# Substitutions in a minibinder against TsaE

The target is the bacterial tRNA threonylcarbamoyladenosine biosynthesis protein TsaE.

Target sequence: MKKTYTYRLEELDSLAERVISQLQEGVVILKGDLAAGKTTLVKNIAKKLGWSEDVTSPTFSLQQCYGEKLFHYDIYNHGLDHFVSLGMLEELEKPGLHFIEWGSDELVDILVSAGIETVTIEIEKISDDAREYTICTH

Starting binder sequence: QNLSKEERRRLILKKLDILYNNPDKMDIIEFGKDYMVVKELARGLPDYSKDLNKIRKLYKEERKKRQ

In silico complex, binder last:
Amino acid sequence: MKKTYTYRLEELDSLAERVISQLQEGVVILKGDLAAGKTTLVKNIAKKLGWSEDVTSPTFSLQQCYGEKLFHYDIYNHGLDHFVSLGMLEELEKPGLHFIEWGSDELVDILVSAGIETVTIEIEKISDDAREYTICTH
Amino acid sequence: QNLSKEERRRLILKKLDILYNNPDKMDIIEFGKDYMVVKELARGLPDYSKDLNKIRKLYKEERKKRQ
């Protein structure tokens, strides 16, 4: 259910494979401080799934779509209340993989209670080139 | 969840009572959660299709008021 892994930044393709093996459809909640590597992880997962274009956090937009099945959200600036008010909970029901940067335990509780497959990844910086990833499958 | 159909029906009715009584007084996060939970509990139970349509409309209305 909860396991911790250490990966160097150059090894993120291997971490991406691990995450994809655990979740094909549903929501990935990304936690970690600024510059911990949340957006970089989304980029590597999207690349592994065939997306070759730019991946940037949608900090001020509602949602970024990478093709028809990959969705990316960042709720840091506006919070969960705004996210819900704009109808984004319903967006999370769409088939595909949804990456939410700065998601909260409150959001996880909603998703789990609604029967949505959810994985939380907490990223902690160990050094300039290494991170610790605590992966919790809910 | 591994709830029986009877348990699911009881929880659905409890949630519907909450959602119908004072929707304009609910926190929008709480409303969203209860709406999503009722949809999940009602999966495979056709008796609730009218209620699901009603709460979907109420939820949309409350979201718009608070945007």
């Amino acid at each position: 259910m909860k396991k911790t892994y250490t990966y160097r930044l150059e090894e993120l393709d291997s971490l991406a494979e691990r995450v994809i093996s655990q979740l094909q459809e549903g929501v990935v909640i990304l936690k970690g401080d600024l510059a911990a590597g949340k957006t970089t992880l989304v980029k590597n997962i999207a690349k592994k799934l065939g997306w070759s274009e730019d991946v940037t956090s949608p900090t001020f937009s509602l949602q970024q779509c990478y093709g028809e099945k990959l969705f990316h959200y960042d709720i840091y600036n506006h919070g969960l209340d705004h996210f819900v008010s704009l109808g984004m909970l319903e967006e999370l029901e769409k088939p595909g993989l949804h990456f939410i940067e700065w998601g909260s335990d409150e959001l996880v509780d909603i998703l789990v209670s609604a029967g949505i497959e959810t994985v939380t990844i907490e990223i902690e910086k160990i050094s300039d080139d290494a991170r610790e990833y605590t992966i919790c499958t809910h | 969840q591994n709830l029986s159909k009877e348990e699911r029906r009881r929880l659905i009715l409890k949630k519907l009572d909450i959602l119908y009584n004072n929707p304009d007084k609910m926190d929008i996060i709480e409303f969203g959660k209860d709406y999503m939970v009722v949809k999940e509990l009602a999966r495979g139970l056709p008796d609730y299709s009218k209620d699901l349509n009603k709460i979907r409309k109420l939820y949309k209305e409350e979201r718009k008021k608070r945007q």

All structures and binding changes described here are computational predictions, not experimental observations.

## Design 1: L13->K/Q67->T

Compared with the starting design, the binder carrying L13->K/Q67->T shows a gain in predicted affinity. Position 13, in the binder's first helix, makes no lasting target contact as leucine or lysine. At the binder's C-terminus, threonine still rests against target S85 and L86 but lacks the glutamine's hydrogen bond to the S85 backbone. These contacts do not explain the gain. Both substitutions are carried forward.

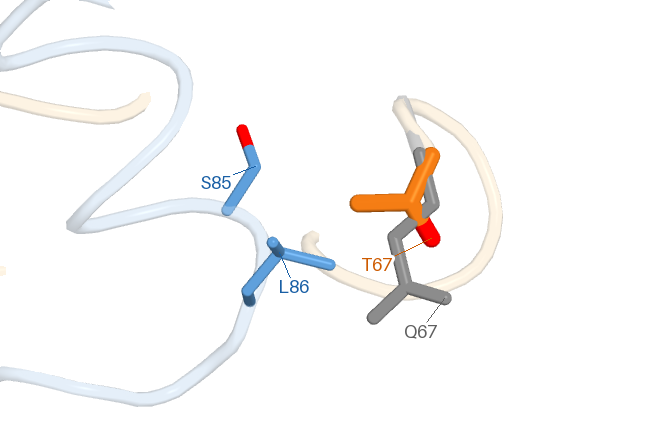
Q67->T beside target S85 and L86, with the old side chain in gray, the new one in orange and target residues in blue. Only one of the repeated predictions is pictured each time, with dashes for its possible hydrogen bonds; the discussion ignores those that don't recur across predictions.

## Design 2: K33->V

For K33->V, predicted affinity is much lower than for the best design so far. K33, in the binder's second helix, forms a salt bridge with target D109 and lies against I110. With valine, the model cannot place the binder reliably. A short, uncharged side chain probably replaces neither the lysine's charge nor its reach, and K33 stays.

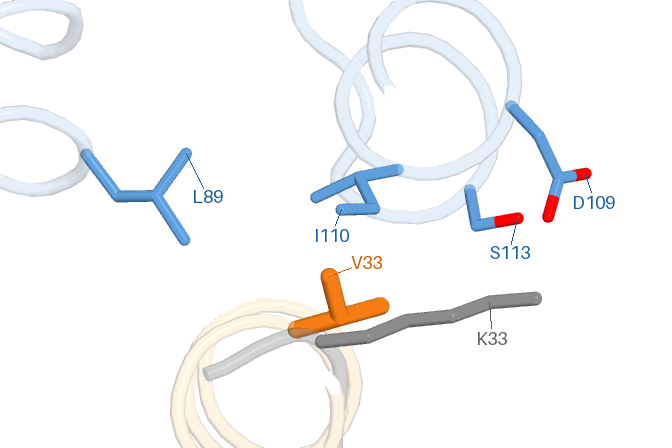
K33->V overlaid on the earlier design's pose, with target L89, D109, I110 and S113.

## Design 3: I28->V/K39->R

The prediction for I28->V/K39->R is worse binding. In the second helix, valine keeps the isoleucine's contact with target V84, while arginine keeps the salt bridge to target E93 and adds one to E90. Binder D27 also no longer sits near the like charge of target D81. These changes look harmless or helpful, so they leave the loss unexplained. Neither substitution is kept.

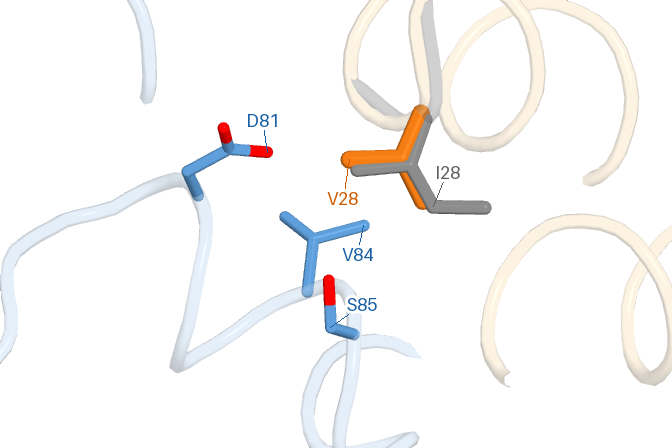
I28->V with target D81, V84 and S85.

## Design 4: N53->K

Relative to the best design so far, the binder carrying N53->K gains predicted affinity. Position 53 lies in the binder's third helix, where neither residue touches the target consistently. Added positive charge may suit this acidic site from a distance, although no direct contact accounts for the result. K53 is carried forward.

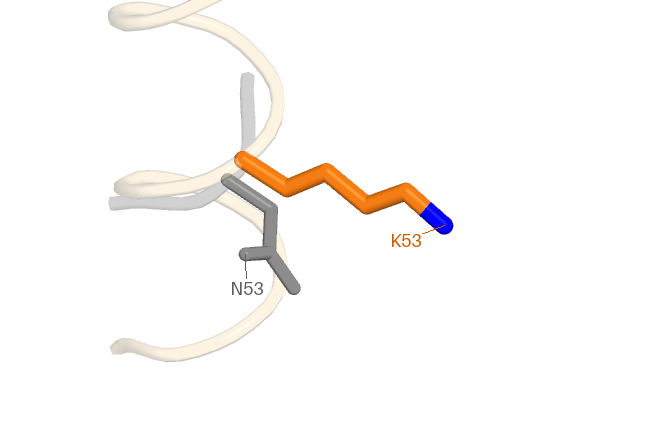
N53->K, with no target residue near enough to be drawn.

## Design 5: I29->N

With I29->N, computed affinity is far lower. Binder I29, in the second helix, nestles against target L80, D81 and E106, whereas the asparagine variant has no dependable bound structure. Asparagine is similar in size but polar, so it is probably a poor partner for the leucine and for the carbon portions of the acidic side chains. I29 is retained.

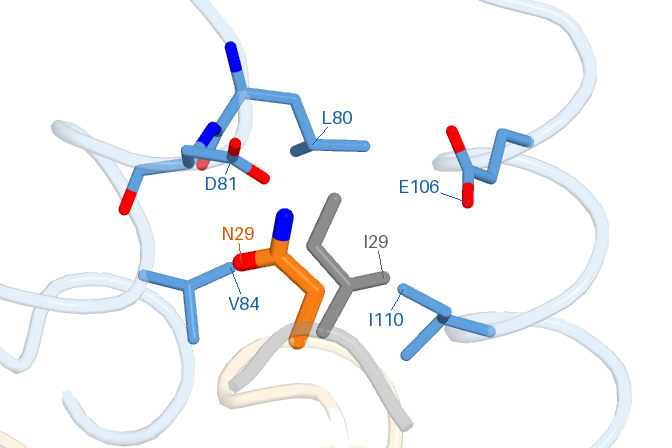
I29->N superimposed on the earlier pose, among target L80, D81, V84, E106 and I110.

## Design 6: I29->N/K39->R

I29->N/K39->R is predicted to bind far worse than the best design so far, and is set aside. It alters both the hydrophobic contact around target L80 and the residue that pairs with target E93. No trustworthy complex emerges. Since I29->N alone has the same effect, it is probably enough to explain the loss, and arginine at binder position 39 does not rescue it.

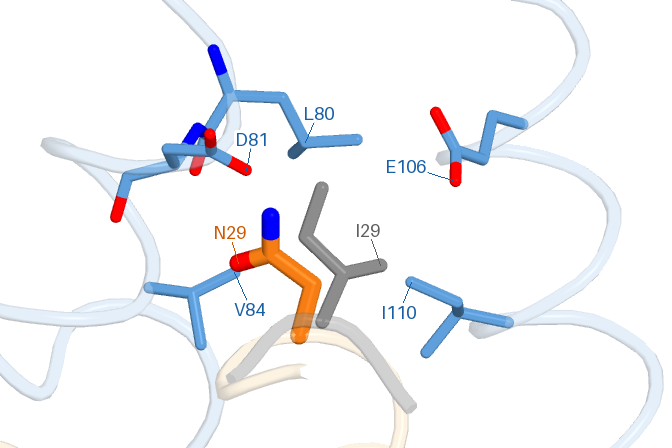
I29->N laid onto the earlier pose, with target L80, D81, V84, E106 and I110.

## Design 7: L45->N/R63->K

Against the best design so far, the binder carrying L45->N/R63->K shows a large loss of predicted affinity. Binder L45 sits in a loop without steady target contact. R63, in the third helix, lies against target S85 and G87, hydrogen-bonds to the S85 backbone and pairs with E90.

The variant's placement is uncertain. Lysine may fail to reproduce the arginine's spread of interactions, or losing leucine may disturb the binder's fold. The two effects cannot be separated, and both substitutions are dropped.

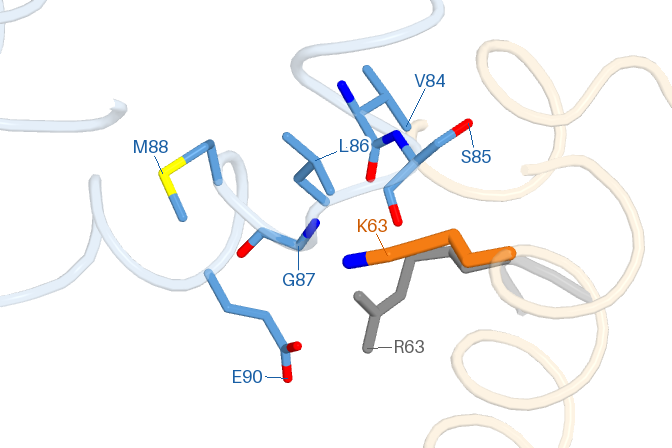
R63->K overlaid on the earlier pose, near target residues including S85, G87 and E90.

## Design 8: K39->N

For K39->N, modelled affinity is lower. The binder's lysine forms a salt bridge with target E93, while asparagine makes no persistent contact. It is likely too short to reach the glutamate, and it has no charge to attract it. K39 stays.

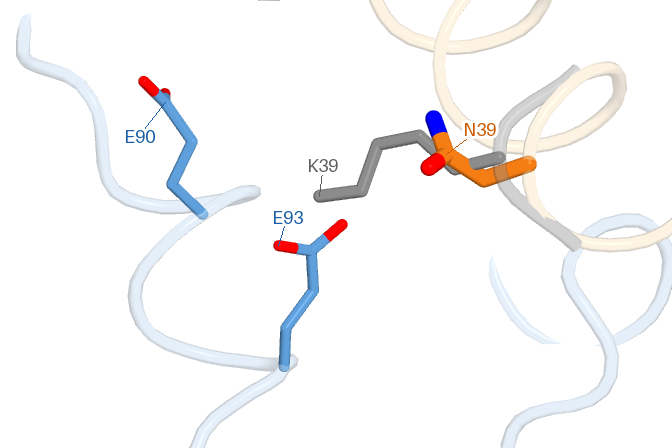
K39->N with target E90 and E93.

## Design 9: I28->T

The model rates I28->T far worse for binding, so I28 is kept. The binder's isoleucine leans on target V84, and with threonine no convincing complex is found. Threonine is also beta-branched, but it is smaller and carries a hydroxyl. This suggests that the contact depends on nonpolar surface, which valine preserves better in design 3.

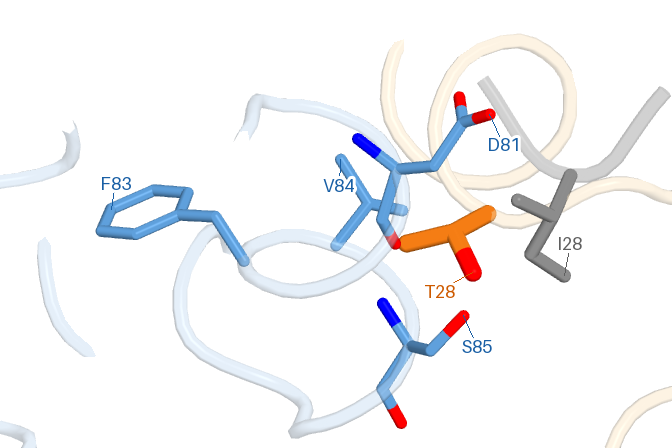
I28->T placed on the earlier pose, with target D81, F83, V84 and S85.

## Design 10: I29->T/R56->Q

Compared with the best design so far, the binder carrying I29->T/R56->Q loses predicted affinity. Threonine still touches target L80 and hydrogen-bonds to D81, but gives up the contact with E106. In the third helix, glutamine loses the salt bridge that binder R56 makes with target E90. Either change could be responsible, and the new hydrogen bond apparently does not compensate. Neither is adopted.

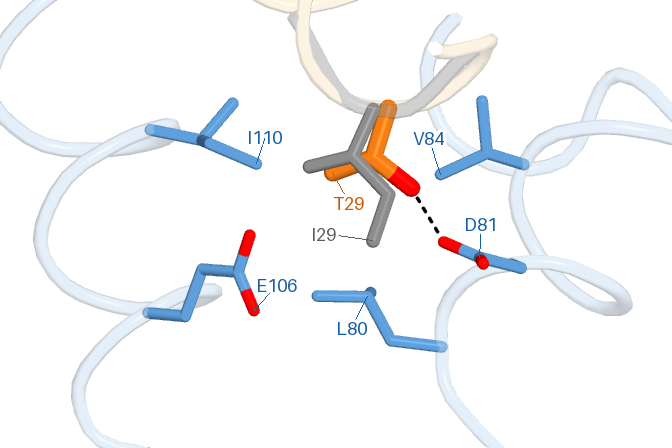
I29->T among target L80, D81, V84, E106 and I110.

## Design 11: K39->A

With K39->A, expected affinity is much lower. Alanine cannot form the lysine's salt bridge to target E93, and the model no longer settles on a binding position. Together with K39->N, this points to a need for a long, positive side chain here, and the lysine remains.

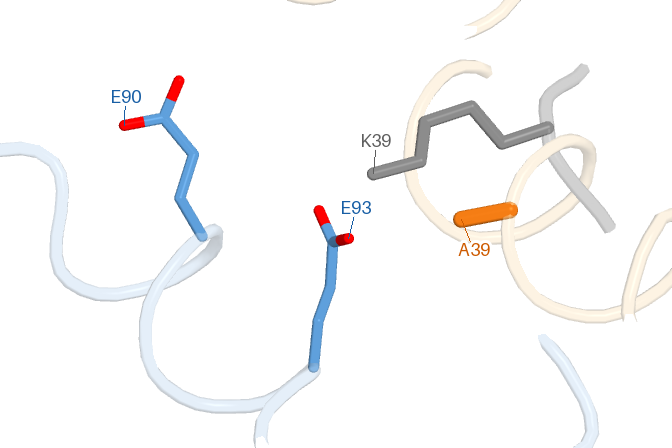
K39->A beside target E90 and E93.

## Design 12: R63->I/T67->R

R63->I/T67->R comes out worse in predicted binding. Isoleucine stays against target S85 and G87 but cannot supply the hydrogen bond to S85 or the salt bridge to E90. Where binder T67 rests on target S85, arginine only grazes S85 and L86.

Elsewhere, binder K39 and K60 gain salt bridges to target E90, and binder Y59 leaves target V84. The lost interactions seem to outweigh the new ones, though neither substitution can be blamed alone. Both are discarded.

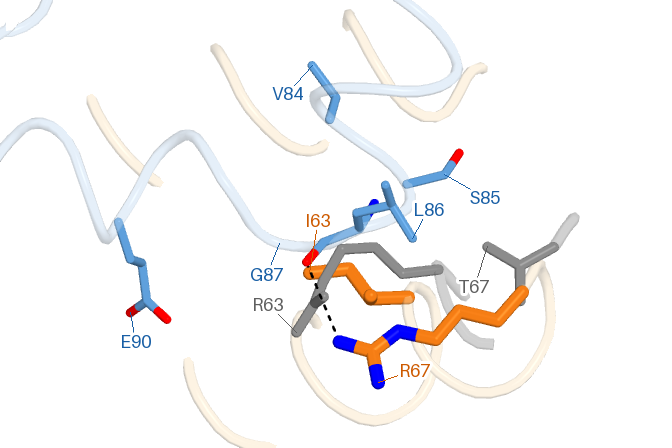
R63->I/T67->R with target V84, S85, L86, G87 and E90.

## Design 13: E40->Y

Relative to the best design so far, the binder carrying E40->Y shows a gain in computed affinity. At this second-helix position, both side chains lie against target A114 and G115. An aromatic ring may cover these small residues better, and removing a negative charge may help near an acidic surface. The gain comes even though binder R63 loses its salt bridge to target E90. Y40 is carried forward.

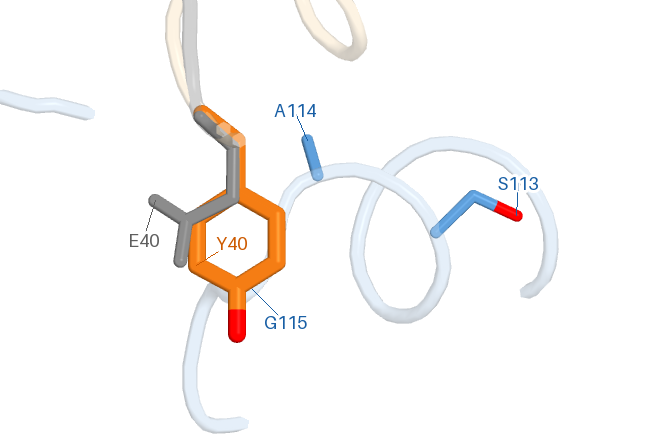
E40->Y beside target S113, A114 and G115.

## Design 14: Y35->F/R43->H

For Y35->F/R43->H, predicted affinity is lower. Binder Y35, in the second helix, presses against target E90 and hydrogen-bonds to it, while phenylalanine only brushes it. In the following loop, histidine loses the arginine's faint contact with target E93. Binder M36 gains contact with target A114, and binder Y59 loses target V84. The missing hydroxyl is a plausible cause, but it is not tested alone. Neither substitution is kept.

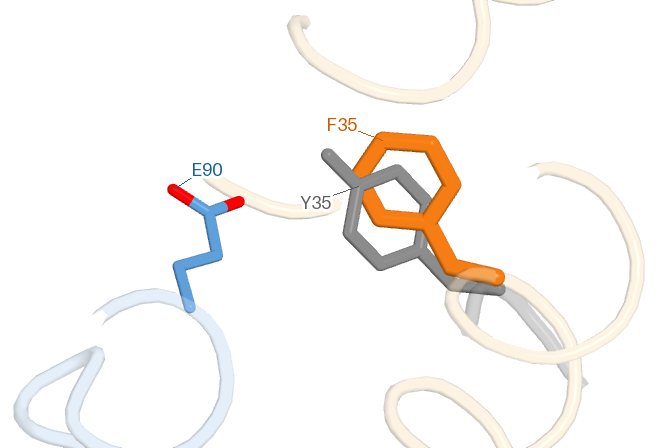
Y35->F with target E90.

## Design 15: K39->Y

The prediction for K39->Y is far worse binding. In the best design so far, K39 bridges to both target E90 and E93. With tyrosine, the bound arrangement is unresolved. A large neutral residue thus fares poorly, as the smaller ones do, which suggests that size cannot stand in for charge. K39 is retained.

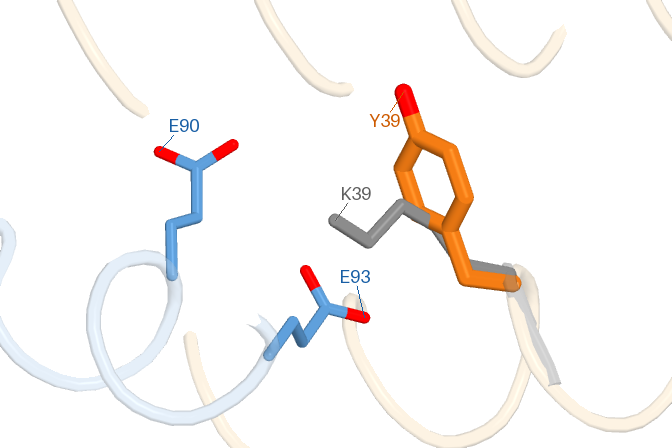
K39->Y superimposed on the earlier pose, with target E90 and E93.

## Design 16: T67->Q

Compared with the best design so far, the binder carrying T67->Q shows essentially no change in predicted affinity, so T67 stays. Threonine touches target S85, and glutamine adds contact with L86 and restores the hydrogen bond to the S85 backbone. Such interactions may be worth little at a flexible chain end. This hints that L13->K supplies the gain in design 1, although the rest of the binder has since changed.

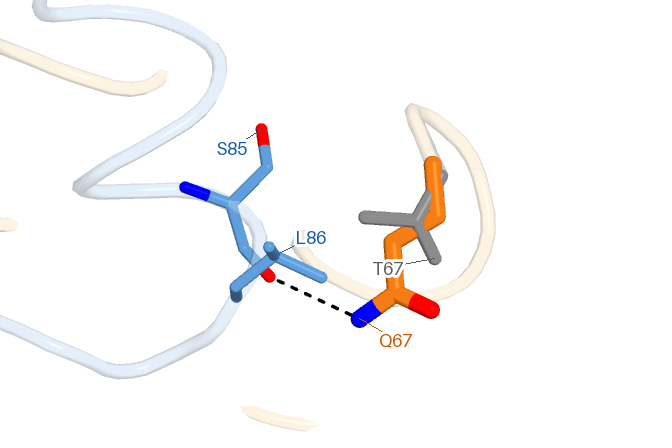
T67->Q beside target S85 and L86.

## The final design: L13->K/E40->Y/N53->K/Q67->T

Design 13 is the best overall. It is predicted to bind far better than the start, and its interface is modelled with confidence.

Final binder sequence: QNLSKEERRRLIKKKLDILYNNPDKMDIIEFGKDYMVVKYLARGLPDYSKDLKKIRKLYKEERKKRT

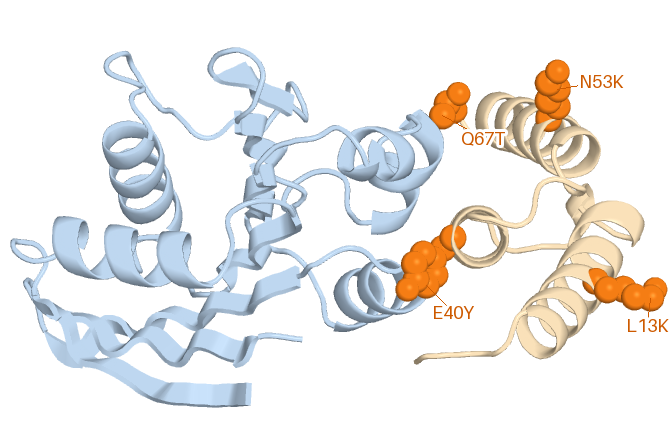
The whole final complex, with the target in pale blue, the binder in pale orange and the side chains that differ from the start as orange spheres.

## What TsaE wants from a binder

The predictions favor hydrophobic contacts supported by long, positive side chains. In the binder's second helix, isoleucines at 28 and 29 suit target V84 and L80, while lysines at 33 and 39 pair with target D109 and with E90 and E93, respectively. Tyrosine is preferred to glutamate at binder position 40, over target A114 and G115.

With less certainty, because the evidence comes from paired substitutions, they favor keeping binder Y35 and R56 at target E90, and binder R63 at the backbone of target S85. Outside the direct contacts, lysine is favored at binder position 53 and possibly 13. At binder position 67, threonine and glutamine serve about equally.

The substitutions to avoid are small polar residues at binder positions 28 and 29, valine at 33, and neutral residues at 39, whether small or large. An added hydrogen bond or salt bridge does not by itself ensure better predicted binding.